# Side-chain swaps in a minibinder for a PTS transporter subunit

Our target is PTS sugar transporter subunit IIB from Thermoactinomyces.

Target sequence: MKVLIVCAGGMSSAIVLKAIQLEAEKQGLPLTLKAIGAHELENELPDYDMALVAPQIRHRFVSLSDIGKKLNKKVQLIPSTGYTPMGAPSVIEMIKKELS

Starting binder: NLLLIMYFAMLRDLREEIEDDDLEDKEFDFIIEDLDVIEAQVRNYPATPEERRAKRELLRRVAELRRLARRLQRRHRRRRRRRRRRRRRS

Every structure and outcome here is a computational prediction, and real binding may differ.

## Step 1: D13E/R80A

We begin with binder D13, in helix 1, which grazes the target's S12 and I15, and binder R80, in helix 3, which has no lasting contact. The variant's predicted binding outperforms the starting design's. E13 rests against target A14 and I15, perhaps thanks to its extra methylene, while A80 stays off the interface. Binder E24 also gains a hydrogen bond to target H59 and a salt bridge to target R60. We keep both swaps, and this becomes our reference, the design to beat.

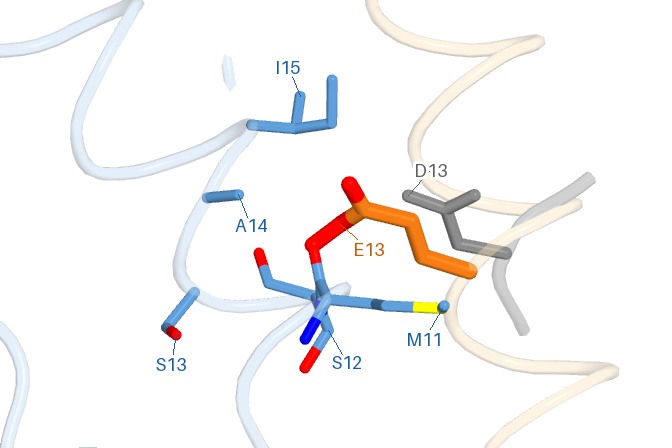
D13E beside target M11 through I15, with the old side chain gray, the new one orange and the target's residues blue. In every panel, a dashed line is a polar contact in that particular model; the description keeps to bonds found in a majority of the models.

## Step 2: M10A/F30N

Binder M10 lies against target I15 and P85, and F30, in helix 2, against target Q56, R58 and H59. With M10A/F30N applied, binding should weaken sharply. The binder shifts its pose, with A10 touching target M11 and N30 disengaged. Losing both large hydrophobic side chains probably removes what held it in place.

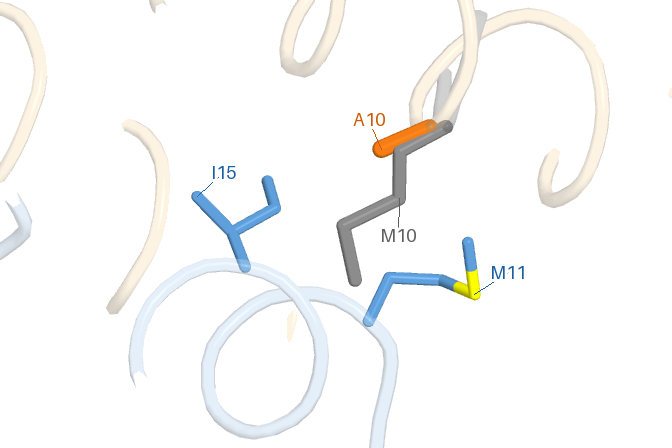
M10A near target M11 and I15, with the old binder laid onto the new pose.

## Step 3: A9E/F30G

Binder A9 sits on target I15, and F30 covers target Q56, R58 and H59. In this variant, predicted recognition of the target is far poorer than in the reference. E9 only brushes target I15 and K18, G30 touches nothing, and binder E24 and D34 lose polar contacts. The missing ring is a likely cause, since glycine leaves a gap and also destabilizes helices.

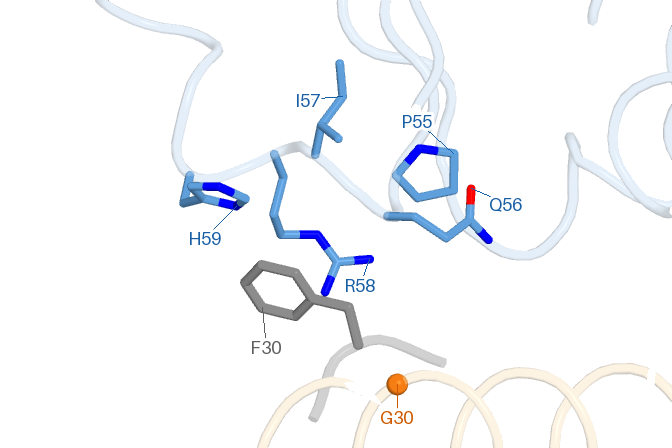
F30G beside target P55 through H59.

## Step 4: K26G/E33W

In helix 2, binder K26 leans on target H59, and E33 forms a salt bridge with target R58. The variant should bind much less tightly than the reference. G26 loses contact, W33 lies against target R58 and S80, and binder E24's polar links disappear. Tryptophan offers surface but cannot pair with arginine's charge, which may matter, though the glycine could also be responsible.

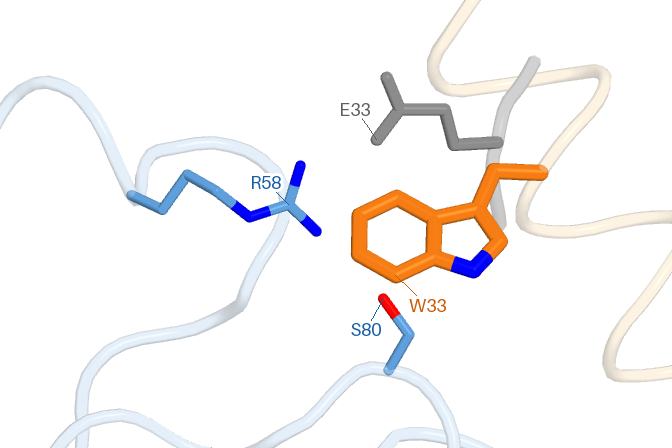
E33W with target R58 and S80.

## Step 5: E13S/E27D

Now we shorten binder E13, which touches target A14 and I15, and E27, which touches target I57 and H59. We'd expect binding to be weaker than the reference's. S13 hydrogen-bonds to the backbone of target M11 and S12, but D27 loses contact, and binder E24 again lets go. The new bonds apparently don't make up for the lost reach.

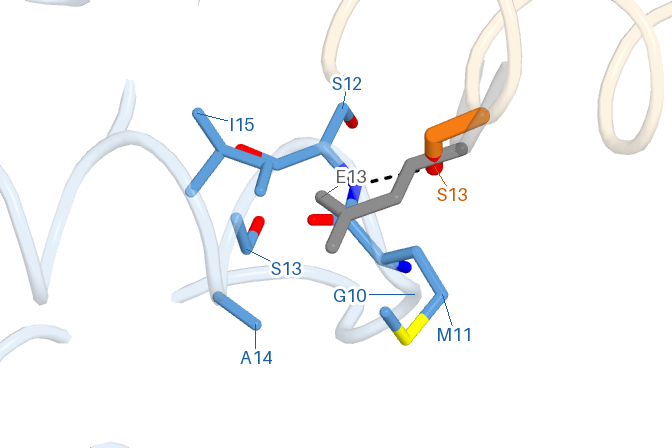
E13S alongside target G10 through I15.

## Step 6: E17A/E24H

Binder E17 just skims target S12, while E24, in a loop, bonds to target H59 and R60. The predicted effect on binding is strongly detrimental. Neither new residue holds the target, and binder M10 slips off target I15 and P85, as F30 does off H59. Losing the loop's salt bridge may loosen the wider interface, though we can't separate the swaps.

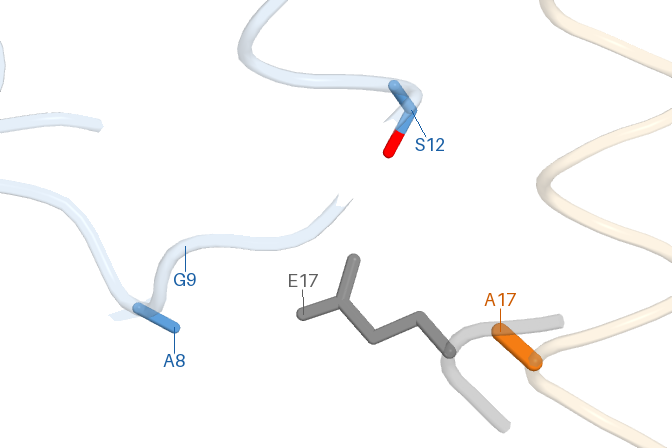
E17A near target A8, G9 and S12.

## Step 7: E13K/E17G

We return to binder E13, on target A14 and I15, and E17, at the edge of target S12. The variant's modelled binding underperforms the reference's. K13 touches target S12 instead, and G17 touches nothing. Target A14 and I15 lie at the start of a helix, where negative charge is generally welcome, so lysine may be a poor match.

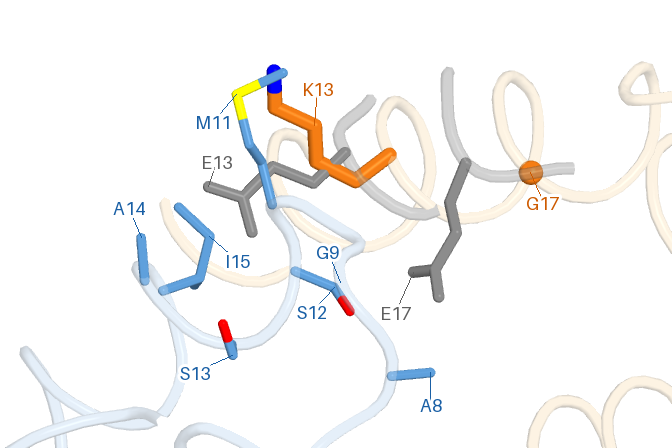
E13K/E17G with target A8, G9 and M11 through I15.

## Step 8: E13K/E16M

Here the lysine swap at binder E13, the partner of target A14 and I15, comes with a swap at E16, which has no regular partner. With E13K/E16M applied, binding should weaken greatly. No reliable pose emerges, so we have no contacts to interpret. Both lysine variants fall behind, which is consistent with a preference for glutamate at 13.

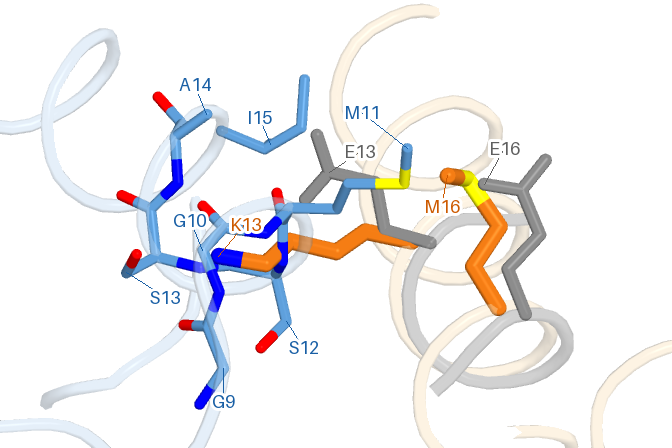
E13K/E16M near target G9 through I15, with the variant laid onto the earlier design's pose.

## Step 9: M10Q/D34I

Binder M10 rests on target I15 and P85, and D34, in helix 2, hydrogen-bonds to target Q56 and S80. In this variant, predicted recognition is greatly improved over the reference. Q10 keeps I15 and hydrogen-bonds to the backbone of target Y83, while I34 nestles against target S80 and Y83. Binder F30 gains target P55, E33 bonds to target S80, and Y45 reaches target M86, although E24's bond to target H59 goes.

A nonpolar side chain plausibly suits the Y83 ring better than aspartate, which is costly to bury. We carry both swaps into the new reference.

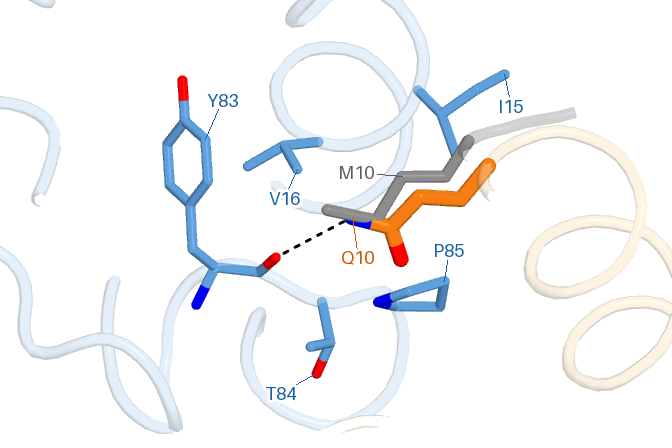
M10Q with target I15, V16, Y83, T84 and P85.

## Step 10: E17Q/R89H

Binder E17 now touches target M11 and S12 and bonds to the S12 backbone, whereas R89, in helix 3, has no partner. The variant should bind about as well as the reference. Q17 keeps only M11 and H89 stays free, while binder E13 shifts from target S12 to S13. That adjustment may compensate, and the charge at 17 seems dispensable. The reference stays.

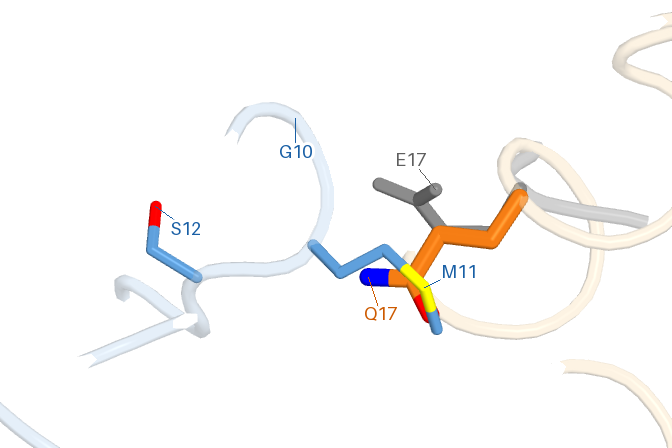
E17Q beside target G10, M11 and S12.

## Step 11: L3I/Q10M

Binder L3 sits on target P85 and M86, and Q10 meets target I15 and the Y83 backbone. We'd expect binding on par with the reference's. I3 keeps the same partners, and M10 trades the hydrogen bond for packing with target I15 and V16. Since methionine can return at little apparent cost, D34I probably supplies much of step 9's gain, though it is never tested alone.

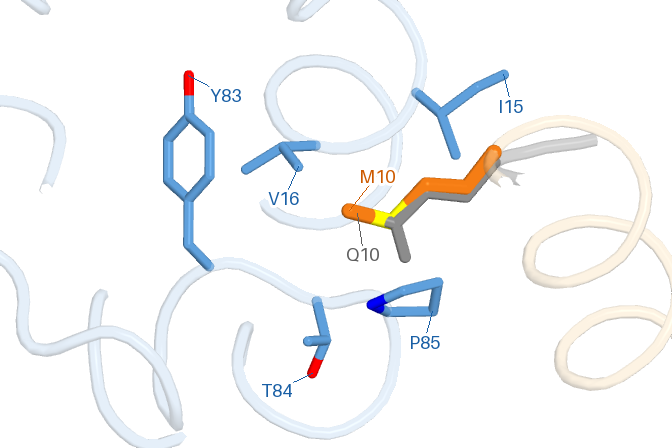
Q10M with target I15, V16, Y83, T84 and P85.

## Step 12: L3I/K26E

Again we replace binder L3, on target P85 and M86, this time along with K26, on target H59. The predicted effect on binding is about neutral. I3 preserves the packing, E26 leaves H59, and binder E17 and Y45 lose contacts. So the lysine's contact looks expendable here, which tentatively points to E33W, or glycine's flexibility, in step 4.

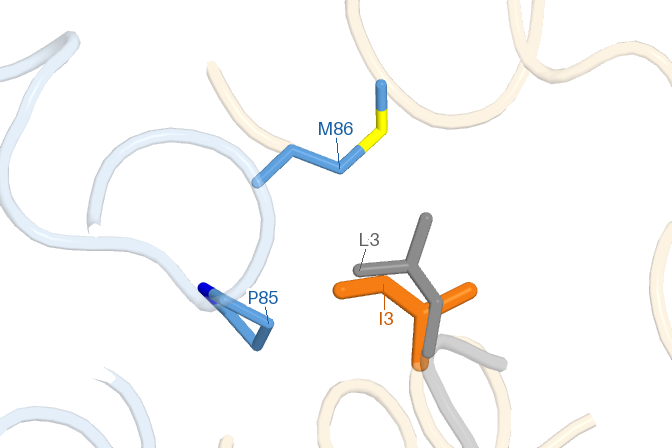
L3I against target P85 and M86.

## Step 13: L3F/E33V

Binder L3 contacts target P85 and M86, while E33 pairs with target R58 and hydrogen-bonds to target S80. The variant's predicted binding underperforms the reference's. F3 retains both partners, but V33 hardly reaches S80, and binder Y45 leaves target M86. As in step 4, the salt bridge is gone, making it the likelier explanation.

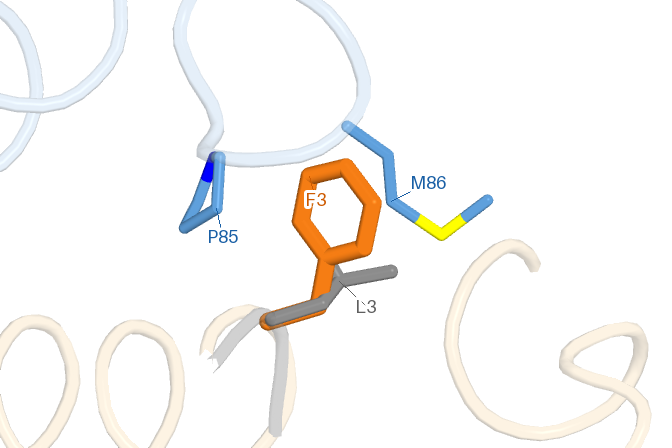
L3F against target P85 and M86.

## Step 14: R75E/S90Q

Neither binder R75, in helix 3, nor S90, at the chain's end, has a lasting target contact. With R75E/S90Q applied, binding should stay essentially unchanged. The new residues also remain off the interface, which presumably explains why even a charge reversal passes unnoticed.

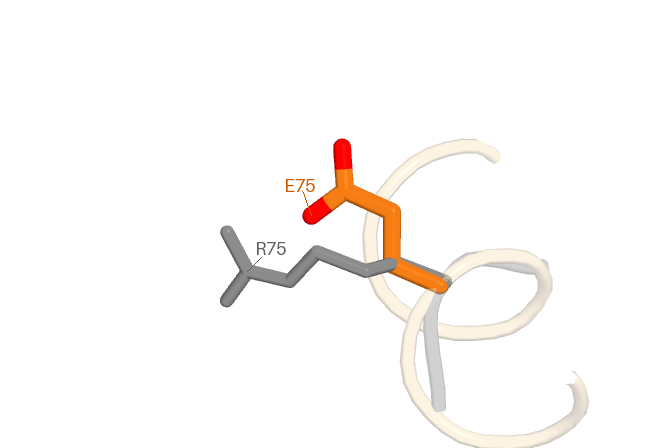
R75E, with no target residue close enough to be drawn.

## Step 15: A9E/D36N

Binder A9 touches target I15, and D36, in helix 2, has no partner. Predicted recognition in this variant is about equal to the reference's. E9 still meets I15, N36 stays free, and gains and losses elsewhere seem to cancel. Glutamate is tolerated at 9, at least in this background, which strengthens our suspicion of F30G in step 3.

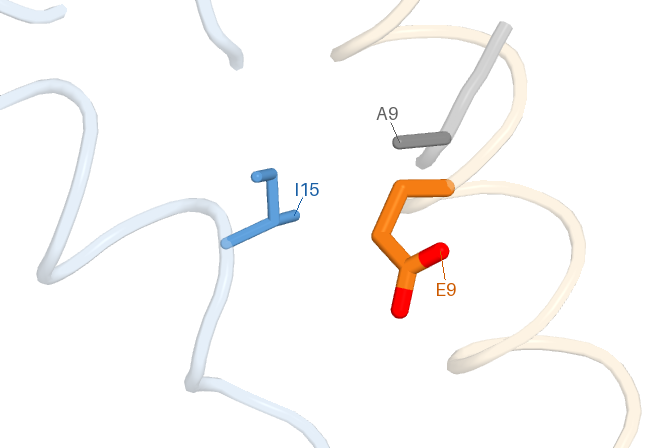
A9E beside target I15.

## Step 16: M6F/Q10I

Binder M6 lies on target A19 and P85, and Q10 engages target I15 and the Y83 backbone. The variant should bind less tightly than the reference. F6 spreads onto target I15, K18 and L22 as well, and I10 touches target I15 and P85. However, the Y83 bond is gone, and binder E13 loses its backbone bonds to target A14 and I15. The stiffer side chains may nudge helix 1 out of position, so broader packing needn't help.

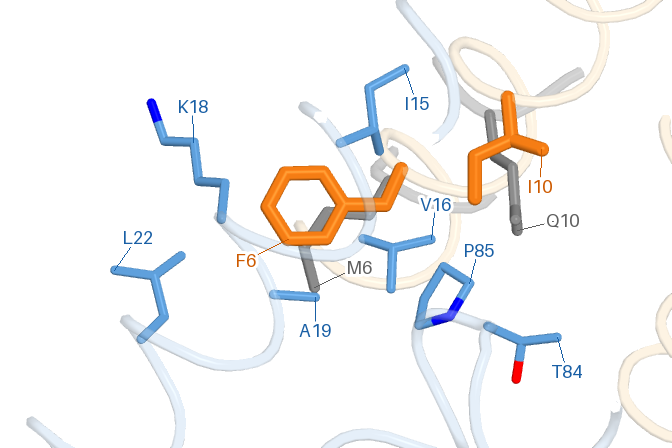
M6F/Q10I with target I15, V16, K18, A19, L22, T84 and P85.

## Step 17: Y7W/F30Y

Binder Y7 rests on target P85 and M86, and F30 sits among target M11, P55, Q56 and Y83. We'd expect binding to be far weaker than the reference's. The variant has no dependable pose, so contacts can't tell us why. A larger ring at 7 might crowd the interface, or a hydroxyl at 30 might be buried without a partner.

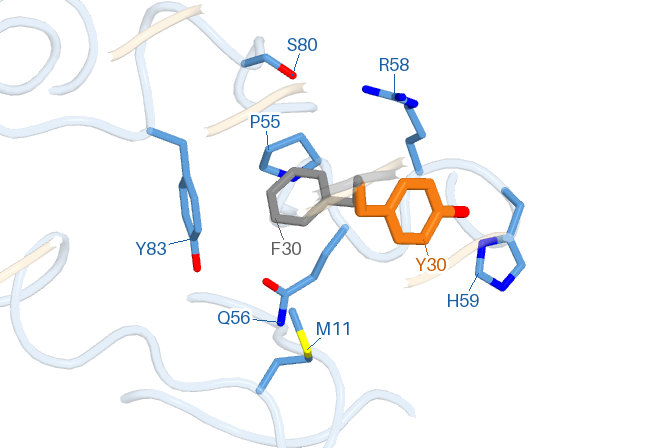
F30Y near target M11, P55, Q56, R58, H59, S80 and Y83, with the variant laid onto the earlier design's pose.

## Step 18: A9S/I31V

Binder A9 touches target I15, and I31, in helix 2, touches target M11. The predicted effect on binding is roughly neutral. S9 keeps I15, while the shorter V31 no longer reaches M11, suggesting that this contact is peripheral. The reference stays.

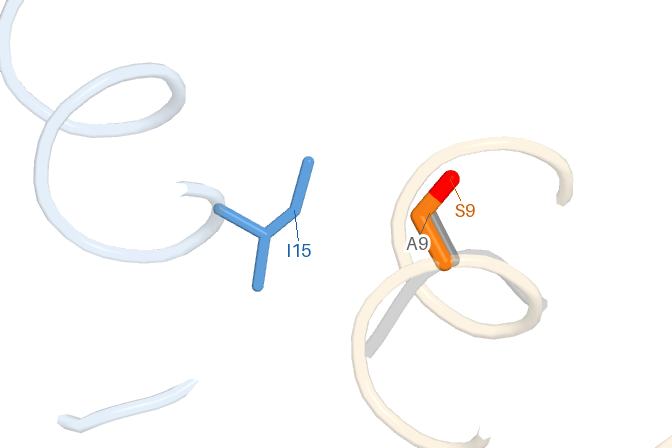
A9S beside target I15.

## What this target wants

The best design is the one from step 9, carrying M10Q/D13E/D34I/R80A. It has a confidently modelled interface and is predicted to bind far better than the start.

Final binder: NLLLIMYFAQLRELREEIEDDDLEDKEFDFIIEILDVIEAQVRNYPATPEERRAKRELLRRVAELRRLARRLQRRHRRRARRRRRRRRRS

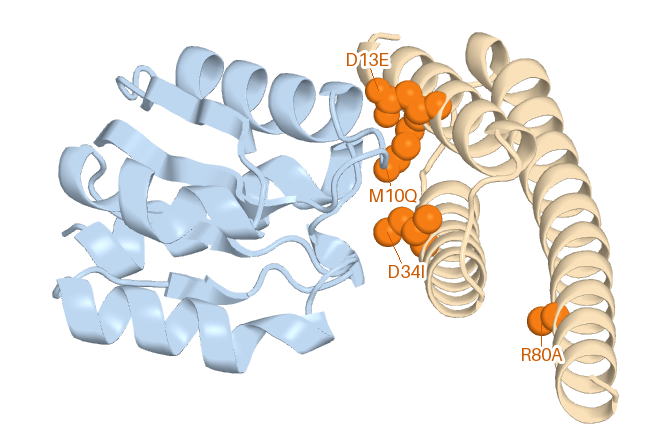
The whole final complex, with the target pale blue, the binder pale orange and side chains that differ from the start as orange spheres.

Since swaps always come in pairs, our lessons about single positions are inferences. On binder helix 2, the predictions favor phenylalanine at 30, among target M11, P55, Q56 and Y83, and isoleucine at 34, against target S80 and Y83. They also favor glutamate at 33, paired with target R58. Binder V37, Q41 and Y45, never varied, extend the interface along target S80, T81, T84 and M86.

On helix 1, they favor glutamate at 13, bonding to target S12 and the backbone of A14 and I15, and a long, unbranched glutamine or methionine at 10, against target I15. Leucine or isoleucine at 3, with M6 and Y7, covers the hydrophobic patch around target P85 and M86.

Binder position 9 and the helix 3 sites we sample appear forgiving. Predicted binding falls in variants that replace F30 or E33, put serine or lysine at 13, enlarge the side chain at 6 or 7, or cut E17 back to alanine or glycine, so those are the swaps to avoid.